Mutational analysis of a nanobody designed against an acyl carrier protein

The target was an acyl carrier protein from Micromonospora, a member of a family that carries growing acyl chains between biosynthetic enzymes. The site comprised a helical surface with exposed hydrophobic side chains and an adjacent acidic loop. All structures and effects on binding were computed estimates and remain untested by experiment.

Target sequence: MNEIIADLMKVVTDITEGEVQPDPAQTGDDSIRNLGLNSLRMLNFLVTVEDMFGIEWEDDLPESVLGSFEQMARYITEQRDVQYA

Starting nanobody sequence: EVQLQASGGGFVQPGGSLRLSCAASGATSRIKIMGWFRQAPGKEREFVSAISRRLSFVHYYADSVKGRFTISRDNSKNTVYLQMNSLRAEDTATYYCAWYAGTIGNEDLAYWGQGTQVTVSS

Co-folded model of the target and the binder:
């Protein structure tokens, strides 16, 4: 869980070329949303996350998951279990 | 190998509407993002809009087209659409669809269709 969150934060830093660097202490609700990524950066972030973790986003994904590092990490863990089952 | 076919261009008066389609064939399962670009004569290619293949509510519009253009997709038909309303002369361009198996900007993972001409003139 914490390793996934660290990886997600590194992706944010990488796709914004260092312009956005998440605070490691801010991982809860709205922790991603509060970073203020524009929609293009969000598109690229989500693609990079799929690639990094070998998952596929589901269309019924709650928007709250996209706004939180903790919720996203939980989703990734669950999807990897289902995807490789 | 993904092959794209864009269609729906044409001549339209200012204020008019057109709907572009971009249909894909081949191995589309790895595609992550589907988008539209345009290029007017003597100008660089401009990014217009994109949509996530997996998350339909995740999309992008250039400032110049917000409120006038709507991107959508139908994954069962491997097709992305661009509904263009309230067209202006400055929208005149060749429109290209591009499908990405990676991030936008990673052209090694991009597939491009042939363009379709949109001309807005009175």
């Amino acid at each position: 869980m914490n390793e996934i969150i660290a990886d997600l934060m590194k992706v944010v830093t990488d796709i914004t070329e260092g312009e956005v660097q998440p605070d490691p202490a801010q991982t809860g609700d709205d922790s991603i949303r509060n970073l203020g990524l524009n929609s293009l950066r969000m598109l690229n972030f989500l693609v990079t996350v799929e690639d990094m973790f070998g998952i596929e986003w589901e269309d019924d994904l709650p928007e709250s998951v996209l706004g939180s590092f903790e919720q996203m990490a939980r989703y990734i863990t669950e999807q990897r279990d289902v995807q490789y089952a | 190998e993904v092959q794209l076919q864009a269609s729906g261009g044409g001549f339209v008066q200012p204020g008019g509407s057109l709907r572009l389609s971009c249909a894909a064939s081949g191995a589309t399962s790895r595609i992550k993002i589907m988008g539209w670009f345009r290029q007017a004569p003597g100008k660089e290619r401009e990014f217009v809009s994109a949509i996530s293949r997996r998350l339909s509510f995740v999309h992008y519009y250039a400032d110049s087209v917000k409120g006038r253009f709507t991107i959508s997709r139908d994954n069962s038909k491997n097709t992305v659409y661009l509904q263009m309303n309230s067209l202006r002369a400055e929208d005149t361009a060749t429109y290209y669809c591009a499908w990405y198996a990676g991030t936008i900007g990673n052209e090694d993972l991009a597939y491009w269709g042939q363009g379709t001409q949109v001309t807005v003139s009175s």

Residues are numbered sequentially along each chain, without an antibody numbering scheme. Initially, the nanobody's CDR1 lay against target L43, V47 and E50, and CDR3 against target L40, N44 and V47. CDR2 reached from target L43 and L46 across the acidic loop to E63 and L66. Every mutation was made in the nanobody, on the best design so far, termed the template.

Benchmarked against the starting template, the I33V, R54F, F57P, G102R mutant ranked far lower for predicted binding. It could not be placed reliably on the target. In CDR1, I33 had contacted target L43 and V47, while G102 in CDR3 had grazed V47. In CDR2, R54 had formed a salt bridge with target E56, and F57 had rested against target E63 and L66. Lost charge pairing, reduced packing or added bulk could each have been responsible.

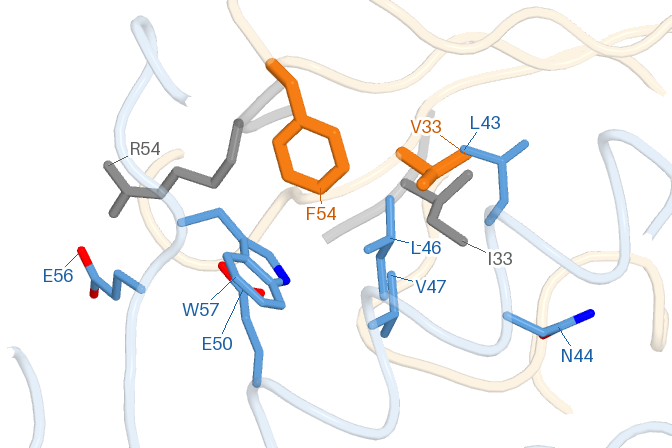
R54F and I33V near target L43, V47, E56 and W57, with old side chains in gray, new ones in orange and target residues in blue. Only one of the repeated predictions is pictured each time, with dashes for its possible hydrogen bonds; the description keeps to bonds found in a majority of the models.

Given G102L alone, the model expected greatly diminished binding. No dependable complex emerged. The CDR3 glycine had only brushed target V47, so the position probably lacked room for a large side chain or required glycine's backbone freedom.

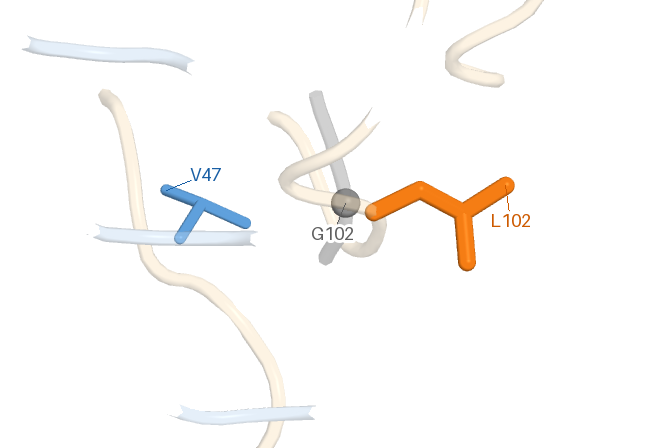
G102L beside target V47, with the mutant laid onto the template's pose.

When S52A, S56G and V58D were applied to CDR2, the predicted association weakened severely. The binding mode became uncertain. S52 had lain at the edge of target L43, S56 had hydrogen-bonded to target D59, and V58 had covered target L43 and L46. Removing a hydroxyl and placing a carboxylate against leucines were both plausible costs.

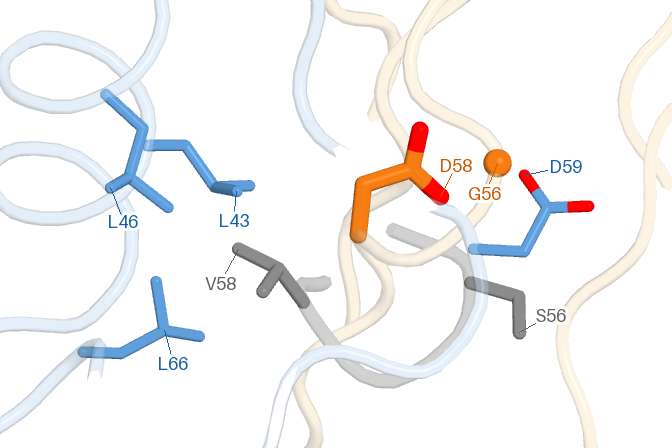
V58D and S56G with target L43, L46, D59 and L66.

The model indicated that S52N, V58I, I104L and E107D strengthened the interface, and this mutant became the template. In CDR2, N52 extended a faint contact with target L43 to L46 and V47, and the larger I58 stayed against target L43 and L46. In CDR3, L104 shifted from target L40 to L43 while keeping its backbone hydrogen bond to N44, and position 107 remained out of steady contact. Nanobody R54 gained a salt bridge to target D59, whereas framework F47 lost target L40. Fuller coverage of the leucines may have helped, but no mutation was isolated.

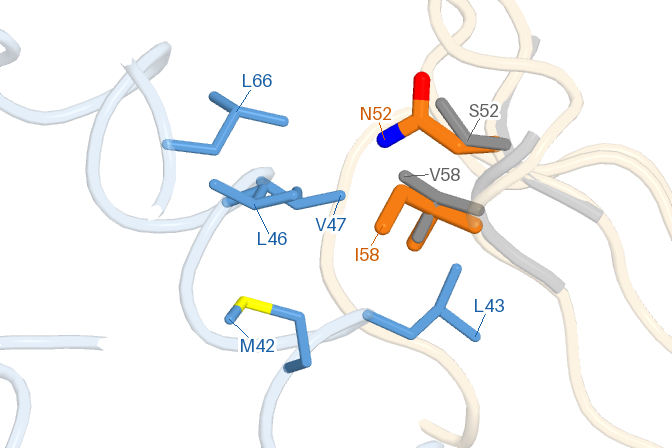
V58I and S52N near target M42, L43, L46, V47 and L66.

For predicted binding, the combination of S29A, L55F and I58V was harmful. A29 in CDR1 lost a marginal contact with target E56. In CDR2, F55 added target L46 and L61 to the leucine's partners, W57 and L66, and V58 still met target L43 and L46. The contacts did not readily explain the decline, and touching more residues evidently did not guarantee a better fit.

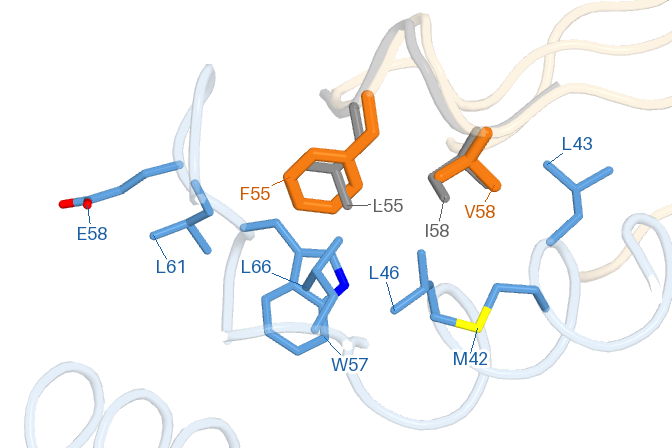
L55F and I58V among target L43, L46, W57, L61 and L66.

Relative to the template, the CDR3 mutant Y100F, T103F, L104G ranked far lower for modeled binding. Its position on the target was unresolved. Y100 had made no steady contact, but T103 had fitted against target N44 and V47, and L104 had engaged target L43 and N44. A bulky ring next to a flexible glycine may have disturbed this segment.

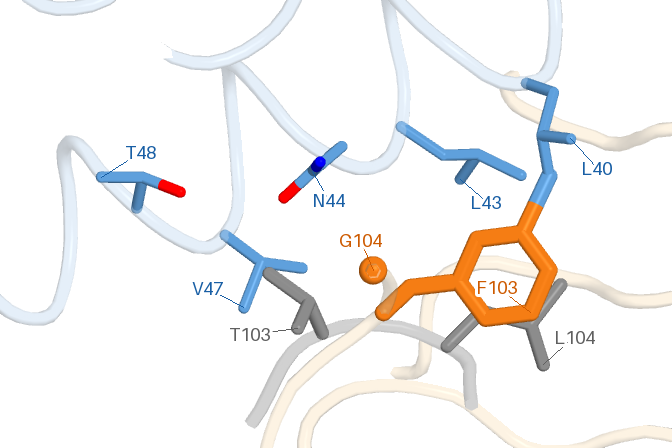
T103F and L104G near target L40, L43, N44, V47 and T48.

With A50L, R54W and L104P, binding was expected to be much poorer. The model found no convincing arrangement. In CDR2, A50 had skimmed target L43, and R54 had paired with target E56 and D59, which neutral tryptophan cannot do. Proline, which lacks an amide hydrogen and restricts the chain, may also have disrupted the backbone bond from CDR3 to target N44.

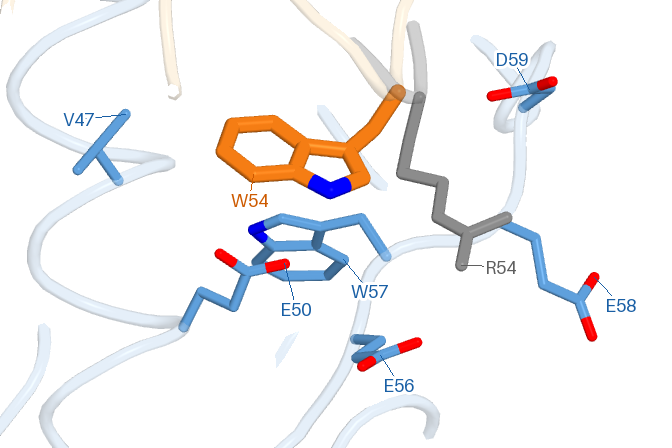
R54W beside target E50, E56, W57, E58 and D59.

On introducing K32Y, R54V and F57L, contact with the target was predicted to weaken sharply. No trustworthy complex was obtained. K32 in CDR1 had lain against target V47, R54 against the acidic loop, and F57 against target E63 and L66. Removing two positive charges near an acidic surface was a likely liability.

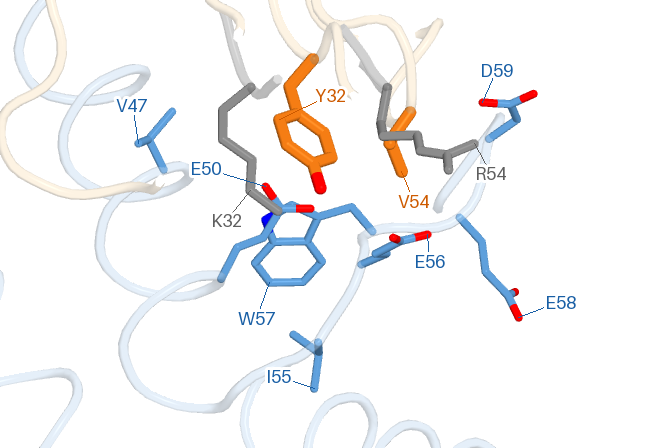
R54V and K32Y near target V47, E50, E56, W57 and D59.

According to the model, I33P, I58V and G102R greatly weakened the interface. Again the orientation was undetermined. The isoleucines had together covered target L43, L46 and V47, and G102 had adjoined V47. Valine 58 had been accommodated before, so suspicion fell more on the CDR1 proline and on the arginine, which, like the earlier leucine, added bulk at position 102.

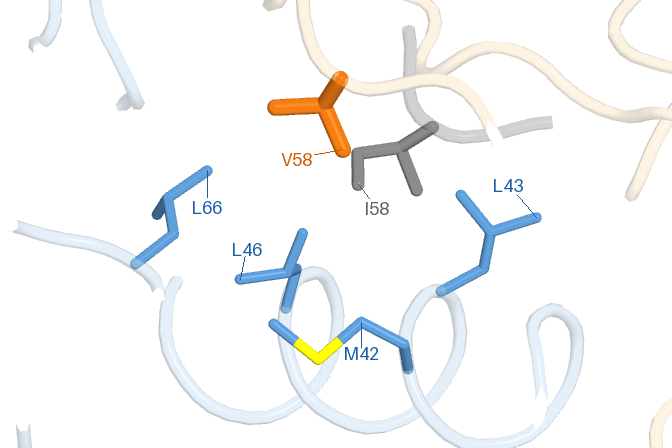
I58V with target M42, L43, L46 and L66.

The set I33V, F57I, I58V and L109E was very harmful to predicted binding. V33 kept target L43 but lost V47, I57 kept target E63 but lost L66, and V58 retained its partners. Position 109 in CDR3 made no steady contact in either form, while nanobody L104 lost target L43. Several smaller side chains together probably thinned the hydrophobic packing.

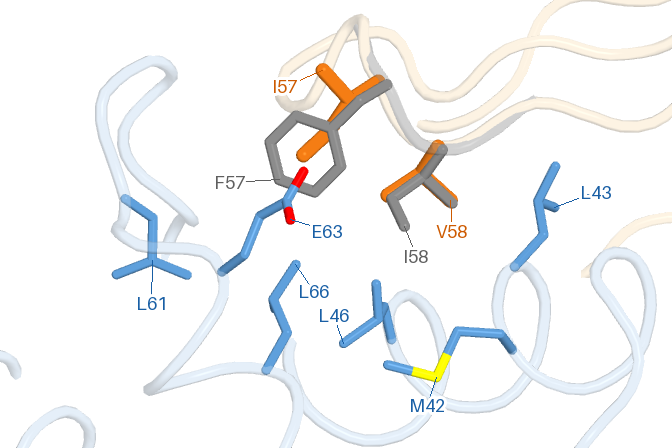
I58V and F57I near target L43, L46, E63 and L66.

Compared with the template, the G105Y mutant ranked higher for predicted binding and replaced it. The CDR3 glycine had made no steady contact, whereas tyrosine lay against target N44 and hydrogen-bonded to it. Nanobody L104 lost target L43, but the gain apparently outweighed this. Tyrosine suits an exposed amide because it offers both a flat surface and a polar group.

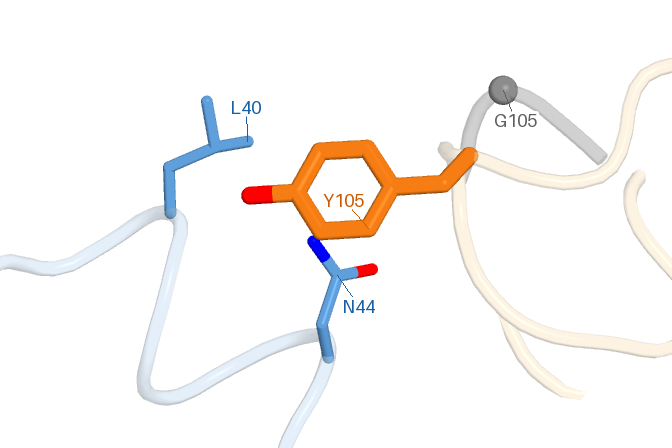
G105Y with target L40 and N44.

Given I51V, F57L and N106D, the model expected essentially unaltered binding, and the template was retained. Position 51 in CDR2 still grazed target L43, and position 106 in CDR3 stayed out of steady contact. L57 gave up target E63 and L66, a loss that was either inexpensive or offset.

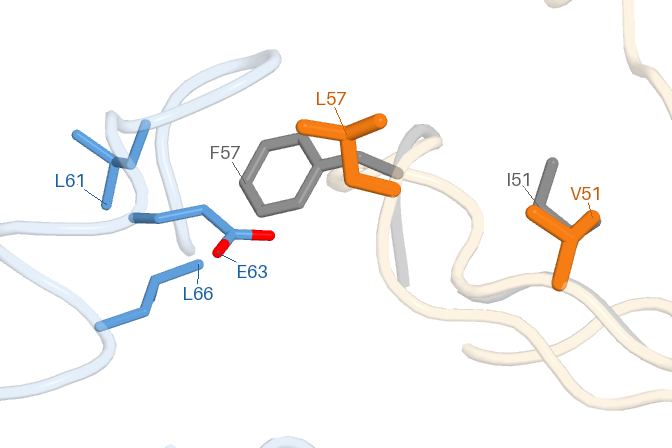
F57L and I51V with target L61, E63 and L66.

When R54Y was applied alone, the predicted interaction weakened drastically. The mutant adopted no reliable pose. The arginine had formed a salt bridge with target D59, rested on target W57 and hydrogen-bonded to its backbone. Together with the mutants carrying phenylalanine, tryptophan or valine here, this suggested that the acidic loop required a long, positively charged hydrogen-bond donor.

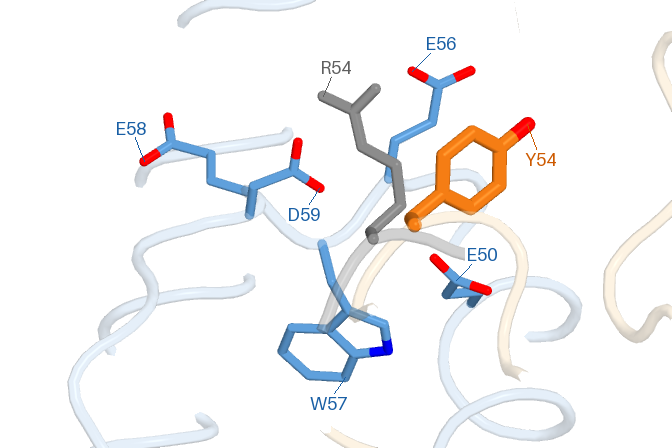
R54Y beside target E50, E56, W57, E58 and D59.

The model suggested that F57L alone left the interface about as strong as before, and the template stood. Leucine again lost target E63 and L66, but nanobody R54, L55 and S56 gained contacts with target D60, including backbone hydrogen bonds. This adjustment of CDR2 may have compensated for the missing ring.

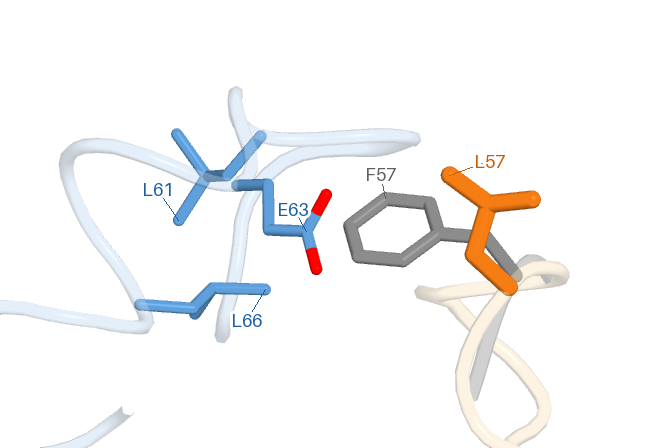
F57L near target L61, E63 and L66.

For predicted binding, I51V, F57Y and A101R were jointly beneficial, and all were carried forward. Y57 preserved the contacts with target E63 and L66, added D60 and hydrogen-bonded to the backbone of target L61. V51 still only brushed target L43, and position 101 in CDR3 made no steady contact before or after. The tyrosine offered the clearest explanation, although it was not isolated and the added positive charge may have complemented the acidic target.

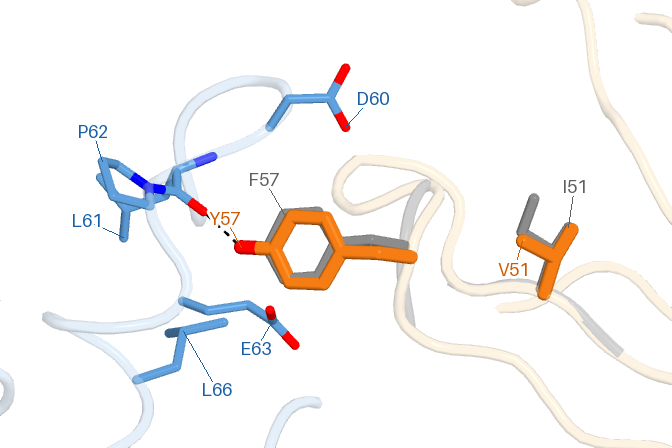
F57Y and I51V with target D60, L61, P62, E63 and L66.

Against this template, the A50N, S56G, L104I mutant ranked far lower for computed binding. It could not be positioned with confidence. A50 had lain close to target L43, S56 had hydrogen-bonded to target D60 through side chain and backbone, and L104 had bonded to target N44 through its backbone. Since the starting design had tolerated isoleucine 104, the CDR2 mutations were the likelier causes.

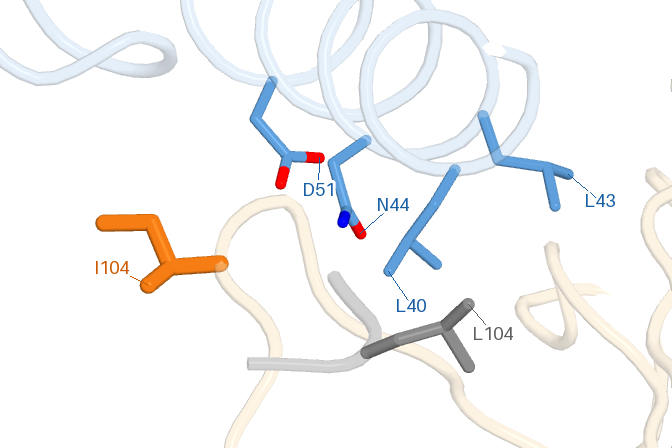
L104I near target L40, L43, N44 and D51, with the mutant laid onto the template's pose.

With V51F, S56A and T103E, the model expected diminished binding. F51 remained marginal to target L43, A56 lost the hydrogen bonds to target D60, and E103 kept target N44 but exchanged V47 for a hydrogen bond to T48. Nanobody R54 no longer rested on target W57, and Y105 lost target N44. New contacts from nanobody I58, Y60 and K77 to target M42, S39 and D59, respectively, apparently did not compensate.

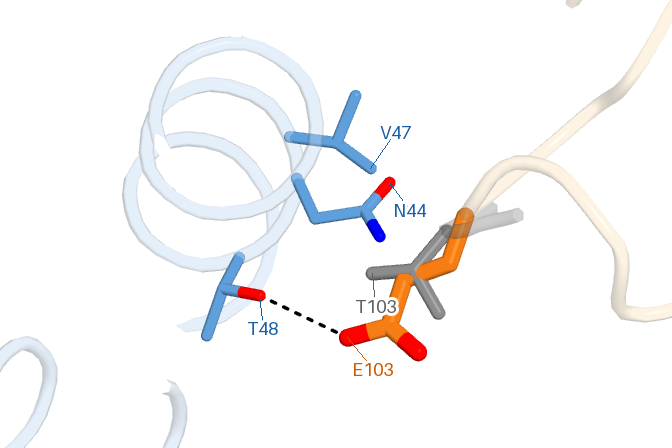
T103E with target N44, V47 and T48.

The best design overall therefore carried I51V, S52N, F57Y, V58I, A101R, I104L, G105Y and E107D. Its predicted binding was far better than that of the starting nanobody, and its interface was modeled with confidence.

Final nanobody sequence: EVQLQASGGGFVQPGGSLRLSCAASGATSRIKIMGWFRQAPGKEREFVSAVNRRLSYIHYYADSVKGRFTISRDNSKNTVYLQMNSLRAEDTATYYCAWYRGTLYNDDLAYWGQGTQVTVSS

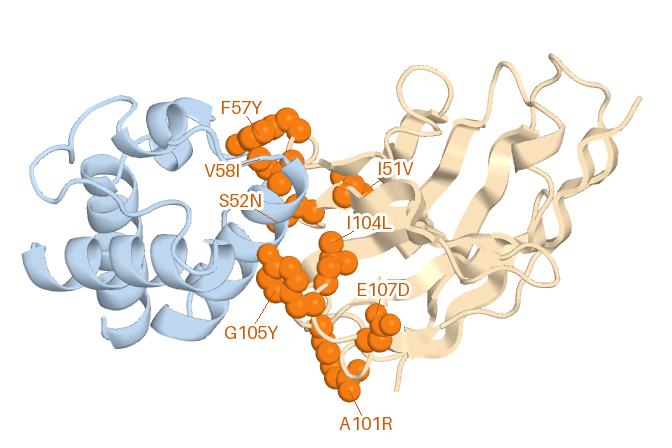
The final complex, with the target in pale blue, the nanobody in pale orange and side chains differing from the start as orange spheres.

Overall, the predictions favored aliphatic side chains at nanobody positions 33, 55 and 58, covering target L43, L46, V47, W57, L61 and L66, with K32 paired to target E50. The acidic loop was best served by R54 against target W57 and D59, S56 bonded to target D60, and a tyrosine at 57 reaching the target L61 backbone, although leucine had matched phenylalanine there. Target N44 was best met by T103, the backbone of residue 104 and Y105. The clearest changes to avoid were replacing R54 and enlarging G102. On evidence from combined mutations only, the predictions also disfavored removing the S56 hydroxyl, introducing proline at contact positions, placing an acid against the leucines and shrinking several hydrophobic side chains at once.